# Mutations in a minibinder against a GrpB family protein

The target is a GrpB family protein: MGKKLSEMTLEELWTLFPIRLTEHNAEWKDQYAEMAIFLENKLSSCKVIRISHIGSTAINGILAKPIVDILVEIATDEDIRAVAEIITSSGFIKMSESKGRISFNYGYTESGFAEKVYHLHLRYVGDNEELYFRDYLIDNPEIAKEYQQLKLNLWHQYEHNRDAYTEAKTEFIKKHTMDARKQYEKRY

The starting minibinder is: QKNENGNPVTEFEHKGKVFRLIIDPEKNEIELYIKESPEDEEPEKYTFFPEPQFIKALEELAEANTEESKAAIANIVMGLVREHFQ

In silico complex, binder last:
Amino acid sequence: MGKKLSEMTLEELWTLFPIRLTEHNAEWKDQYAEMAIFLENKLSSCKVIRISHIGSTAINGILAKPIVDILVEIATDEDIRAVAEIITSSGFIKMSESKGRISFNYGYTESGFAEKVYHLHLRYVGDNEELYFRDYLIDNPEIAKEYQQLKLNLWHQYEHNRDAYTEAKTEFIKKHTMDARKQYEKRY
Amino acid sequence: QKNENGNPVTEFEHKGKVFRLIIDPEKNEIELYIKESPEDEEPEKYTFFPEPQFIKALEELAEANTEESKAAIANIVMGLVREHFQ
């Protein structure tokens, strides 16, 4: 990169943050299972309510970023910062936080290749709409195909429709999560 | 402009929203406050810990302080919010 970032167009800046979509990899389920066991052991002193595989890698047959998303729900009286310290001491790197939510990544980055990449989402129990969305897409393959096509269309139109892209994806997820919440009620 | 901890603060309006971005390069930390309008008294707060090159990019855009660089910052940080918090 020989150009100063301040001299780059918006298009050039976005090439620094590529989006990759890949065909479903059956090994993602095994990757989750291994990491979930690891996390259960590391968090055994914490009041963990549920560990779950979420996101598109948890849904057979659709395109996904090759990132295994893990949801960890803790009891409402647990100290989320203390749990986060245990997670980081276990090799995870904090990515982001907002009120009641902390996210982390884990993966091999020394060669510039992220062959097994995980995102961990630490939350208080009940902040788990991703479980409903996941289950709904699993139970409704045609809606899962619609989601895949939406992601493909947005991937091709990235530069000129970023705000519309964000809104369209959010509206799709909100609508079908609402439908999932009605269908599954208090499943989680 | 700097906050009480000596960290650079960038604040600007873009498409009716007010963005306040605080960059701490030692922690690889970005604090982002978003007001949905200038009159919003309770902005949403997000904290990100991105790769160092991402921090560098945002620092350079903030120093440029043009309408184009502000739009770029807004697009980048909204992408982060969507990716992490949907």

All structures and binding changes here come from a computational model assessing predicted interfaces, not from measurements.

## E83Y

In the starting design, the first baseline, Glu83 in binder helix 2 forms a salt bridge with target Lys65. Is E83Y something I'd regret ordering, binding-wise?

Not really; predicted binding is about the same, and the baseline stays. Tyr83 hydrogen-bonds to target Lys65 and rests against target Arg162. These contacts may make up for the lost charge pair.

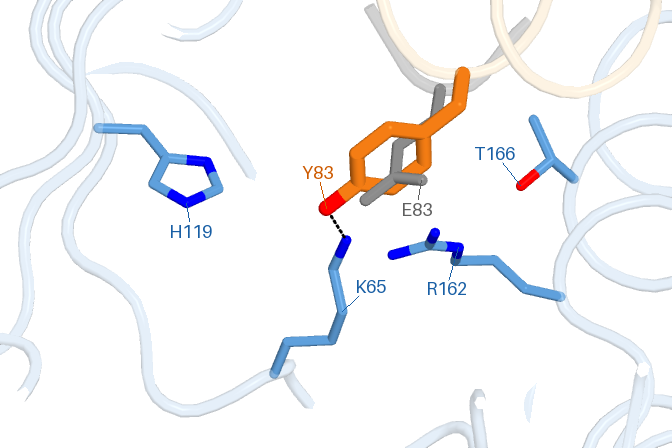
E83Y is shown with the old side chain gray, the new one orange, and target Lys65, His119, Arg162 and Thr166 blue. The close-ups each come from a single predicted structure, whose polar contacts are dashed; a bond that most other predictions lack is treated as absent in the text.

## F49Q

Phe49, in binder strand 4, lies against target Lys94, Met95 and Ser96, and its backbone hydrogen-bonds to that of Met95. After the F49Q mutation, does binding to the target go down?

Yes, it is predicted to go down, so Phe49 stays. The mutant cannot be placed reliably, leaving its contacts unknown. A flexible, polar glutamine probably covers this target strand less well than a flat ring does.

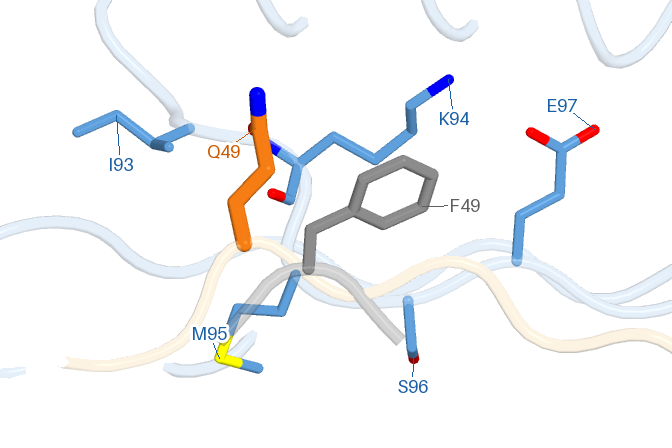
F49Q is shown beside target residues Ile93 through Glu97.

## I76L

Ile76, in binder helix 2, touches target Trp14. Might the I76L mutant be expected to bind the target more poorly?

No; binding is expected to be similar, and the baseline keeps Ile76. Leu76 still meets target Trp14 and also reaches Phe17. Either hydrophobic side chain seems adequate for this aromatic patch.

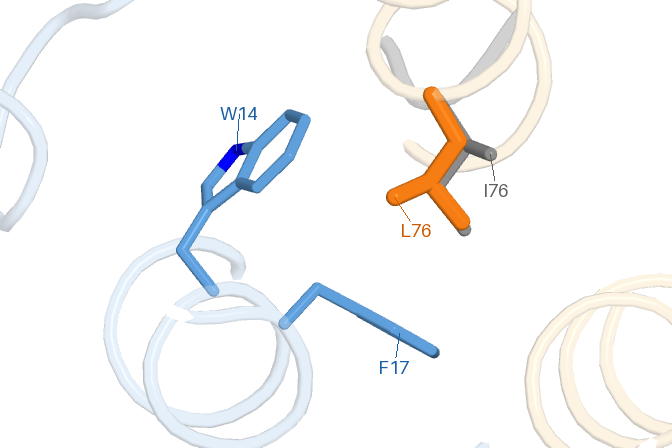
I76L is shown with target Trp14 and Phe17.

## H84M

His84, in binder helix 2, sits against target Met95 and Ser96 and hydrogen-bonds to the serine. Would I regret ordering H84M?

Not really; modelled binding hardly moves, and His84 stays. Met84 contacts target Ser96 and Glu97 without the hydrogen bond, while binder Phe85 loses touch with target Ser96 through Ser98. A side chain large enough to pack here can apparently do without that bond.

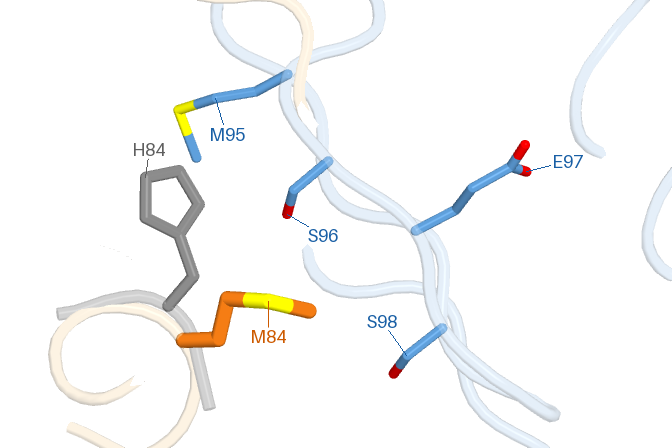
H84M is shown beside target Met95, Ser96, Glu97 and Ser98.

## A57R

Ala57, in binder helix 1, contacts target Leu5. Does binding drop after the A57R mutation?

No, predicted binding rises instead, and this mutant becomes the baseline. Arg57 lies against target Leu10, and the binder shifts. Binder Glu51 now meets target Leu13, and binder Gln53 touches target Ser6 and hydrogen-bonds to the Leu5 backbone. Some contacts go, including the salt bridge from binder Glu83 to target Lys65. Arginine's long hydrocarbon stem may suit this leucine-rich surface, though the gain could also come from the repositioning.

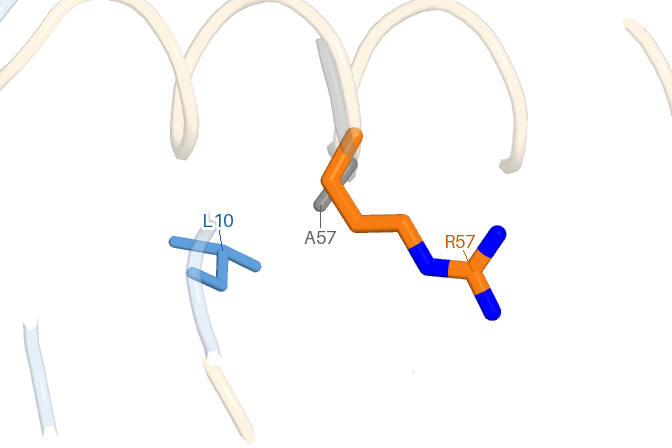
A57R is shown with target Leu10, the old binder overlaid on the new pose.

## F49L

Binder Phe49 now spans target Lys94 through Glu97 and retains its backbone bond to Met95. Might F49L be expected to weaken binding?

Yes, poorer binding is expected, so the baseline stands. No dependable pose emerges for the mutant. Since leucine falls short as glutamine does, hydrophobicity alone seems insufficient, and the ring's size or flatness may matter.

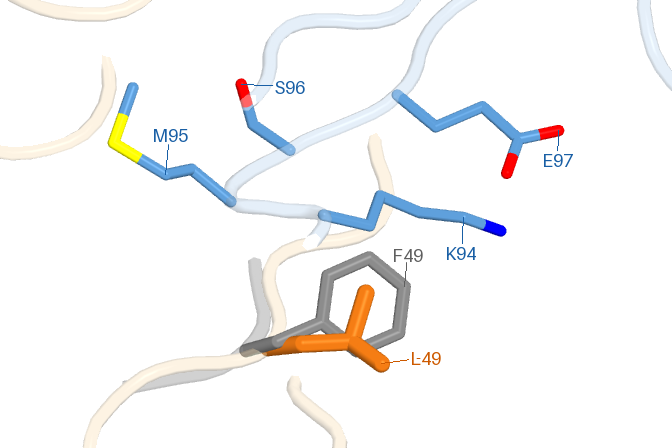
F49L is shown with target Lys94, Met95, Ser96 and Glu97.

## K15T

Lys15, in a binder loop, forms a salt bridge with target Glu167 in this baseline. As far as binding goes, is K15T an order I'd regret?

Not really; computed binding is essentially unchanged, and Lys15 stays. Thr15 makes no lasting contact with the target. The salt bridge therefore seems to contribute little, as is common for charge pairs that compete with water.

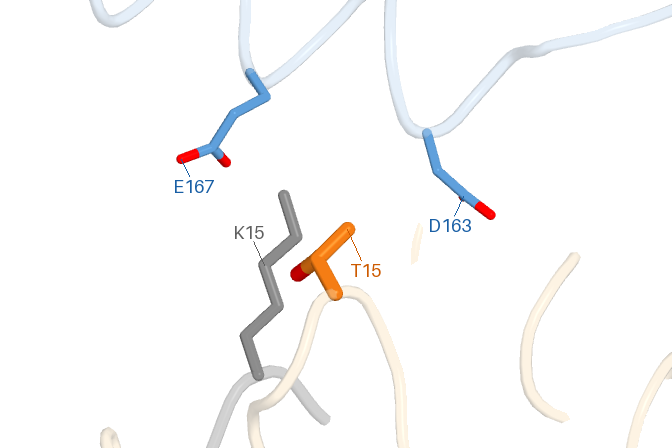
K15T is shown with target Asp163 and Glu167.

## T47Y

Thr47, in binder strand 4, touches target Glu97, and their backbones share a hydrogen bond. After T47Y, does binding go down?

No, it is predicted to stay about level, and the mutation is not carried forward. Tyr47 keeps the backbone bond but loses the packing against target Glu97. This position probably works mainly through its backbone, which either residue can supply.

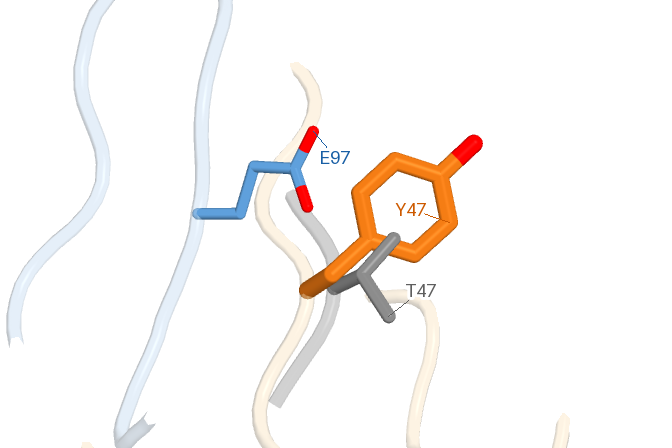
T47Y is shown with target Glu97.

## F49D

Binder Phe49 covers the target strand from Lys94 to Glu97, pairing its backbone with Met95. Should the F49D mutant be expected to bind more poorly?

Yes, far poorer binding is expected, and Phe49 remains. The mutant's placement is too uncertain to read contacts from. Aspartate lacks the ring, and its charge may be costly to bury, especially near target Glu97.

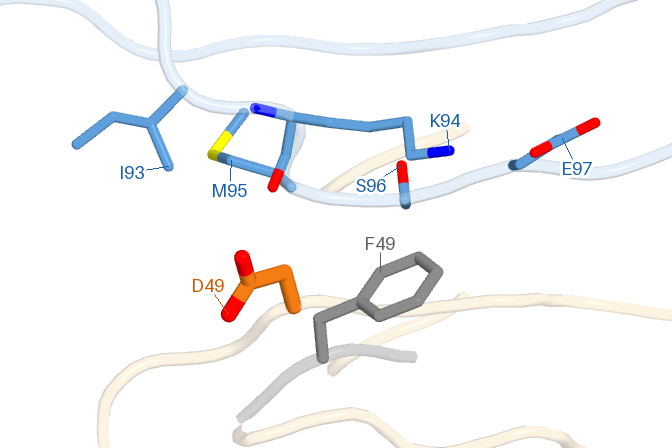
F49D is shown beside target residues Ile93 through Glu97.

## F49Y

The same binder Phe49 lies along target Lys94, Met95, Ser96 and Glu97. Is F49Y something I'd regret ordering?

No, it improves predicted binding and joins the baseline. Tyr49 preserves the packing and the backbone bond to target Met95, and adds a hydrogen bond to target Glu97. Binder His84 also gains packing against target Ser98. The likely advantage is that tyrosine keeps the ring missing from glutamine, leucine and aspartate while offering a hydroxyl to a polar neighbor.

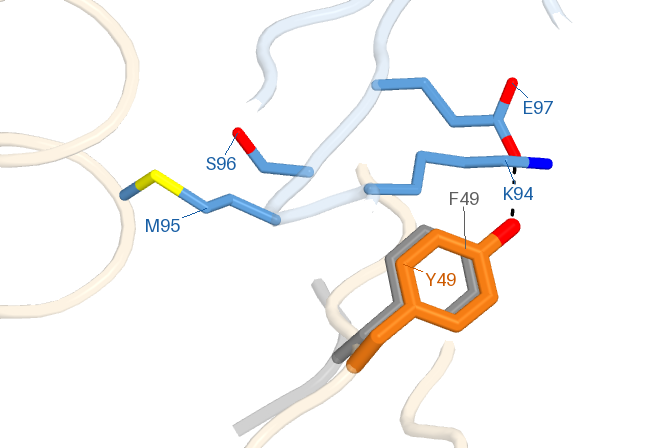
F49Y is shown with target Lys94, Met95, Ser96 and Glu97.

## E83L and H84N

In binder helix 2, Glu83 only grazes target Arg162, while His84 rests on target Ser96, Glu97 and Ser98 and hydrogen-bonds to both serines. With E83L and H84N together, does binding fall?

Yes, predicted binding falls sharply, and neither mutation is kept. Leu83 finds no stable partner, and Asn84 hydrogen-bonds to target Ser103 instead. Binder Tyr49 loses its packing against target Met95, and binder Arg82 its salt bridge to target Asp163. A loosened hold on the target strand may be responsible, but this pair alone cannot apportion the blame.

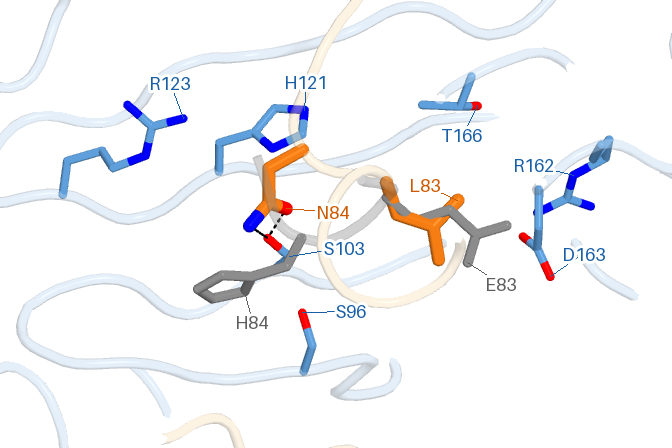
E83L and H84N are shown with target residues including Ser96, Ser103, Arg162 and Asp163, the old binder overlaid on the new pose.

## N3D

Asn3, in a binder loop, has no persistent contact with the target. Might the N3D mutant bind more weakly?

No; similar binding is expected, and the baseline is unchanged. Asp3 does not engage the target either, which probably explains the result. The salt bridge between binder Arg82 and target Asp163 disappears without evident cost.

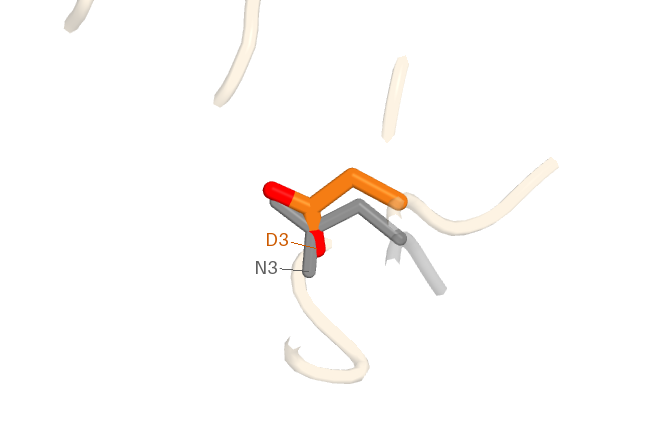
N3D is shown with no target residue near enough to draw.

## H84N

Binder His84 contacts target Ser96 through Ser98, with hydrogen bonds to the serines. Would I regret ordering H84N by itself?

Probably; modelled binding gets worse, so His84 stays. Asn84 retains packing and a hydrogen bond only with target Ser96. Because methionine is tolerated in an earlier baseline, reach along the strand seems to matter more than polarity. The decline is smaller than with the double mutant, suggesting that E83L adds harm in that combination.

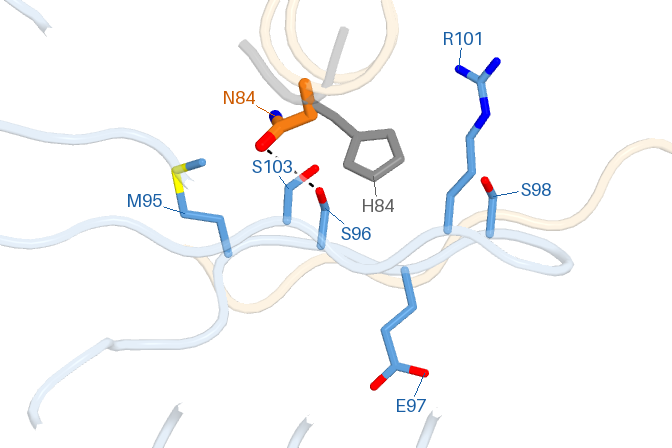
H84N is shown with target Met95 through Ser98, Arg101 and Ser103.

## Q53A

Gln53, in binder helix 1, now leans on target Leu13. After the Q53A mutation, does binding go down?

No, it is predicted to go up, making this mutant the baseline. Ala53 nestles against target Thr9 and Leu10. Nearby, binder Glu51 gains contact with target Leu5 and a hydrogen bond to the Ser6 backbone, and binder Pro52 meets that serine too. The smaller side chain may let the start of the helix settle closer.

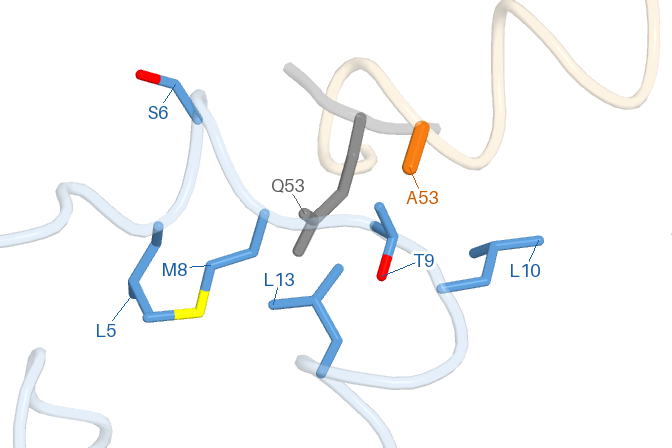
Q53A is shown with target Leu5, Ser6, Met8, Thr9, Leu10 and Leu13.

## E51I and N75D

Binder loop residue Glu51 touches target Leu5 and Leu13 and hydrogen-bonds to the Ser6 backbone, while Asn75 in binder helix 2 just brushes target Asp163. Might E51I with N75D be expected to bind more poorly?

Yes, weaker binding is expected, and both mutations are dropped. Ile51 only skims target Leu5, Leu13 and Phe17, while Asp75 contacts target Arg162 and hydrogen-bonds to it through its own backbone. Binder Ala53 leaves target Thr9 and Leu10, and binder Arg82 comes near the like-charged target Arg162. Lost anchoring and repulsion could both contribute, but neither mutation is tested alone.

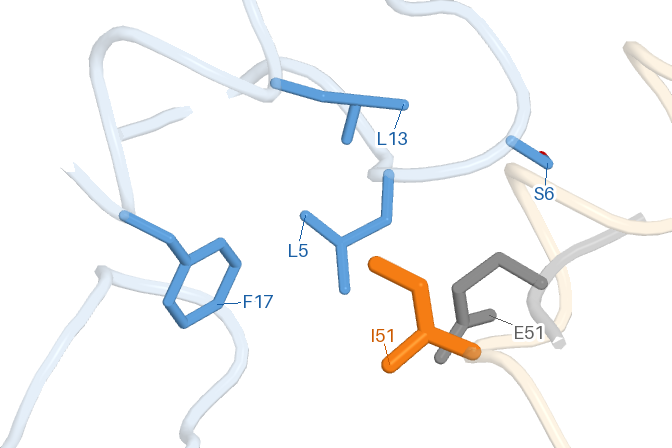
E51I is shown with target Leu5, Ser6, Leu13 and Phe17.

## F54M and F85N

Phe54 in binder helix 1 touches target Leu10, and Phe85 in binder helix 2 lies against target Arg101. Is F54M with F85N a pair I'd regret ordering?

No, it improves predicted binding, and both mutations are kept. Met54 still contacts target Leu10, while Asn85 hydrogen-bonds to target Arg101. Flexible methionine may fit the leucine better, and an amide may suit the arginine, but their contributions cannot be separated.

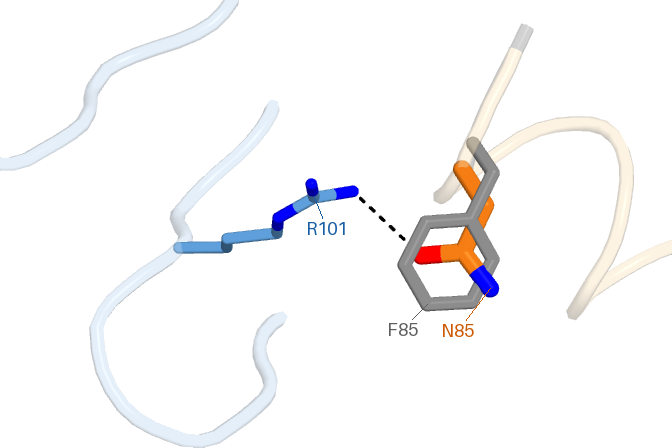
F85N is shown with target Arg101.

## F49Y, Q53A, F54M, A57R and F85N together

The best design carries these mutations and is predicted to bind far better than the start, with a confidently modelled interface: QKNENGNPVTEFEHKGKVFRLIIDPEKNEIELYIKESPEDEEPEKYTFYPEPAMIKRLEELAEANTEESKAAIANIVMGLVREHNQ

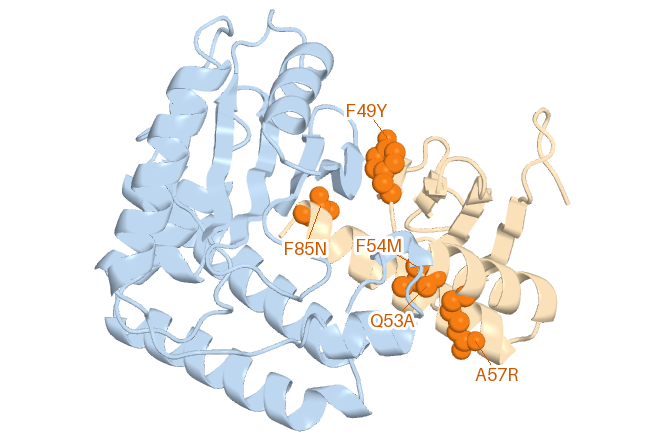
The final complex is shown with the target pale blue, the binder pale orange and the side chains that differ from the start as orange spheres.

The predictions favor a binder that pairs with the target strand from Lys94 to Ser98 through the backbones of binder positions 47 and 49. Position 49 calls for an aromatic ring, preferably tyrosine. Binder position 84 appears to need the reach of histidine or methionine to cover the same strand.

Against target Leu5, Leu10 and Leu13, the predictions favor a small residue at binder position 53 and a long arginine at 57, with binder Glu51 bonding to the target backbone. Binder Met54 and Asn85 are supported only as a pair. Binder positions 3, 15, 47 and 76 tolerate the substitutions tried, as 83 does tyrosine, and individual salt bridges seem dispensable.

For predicted binding, the changes to avoid are removing the ring at binder position 49, above all for aspartate, shortening 84 to asparagine, especially alongside E83L, and combining E51I with N75D.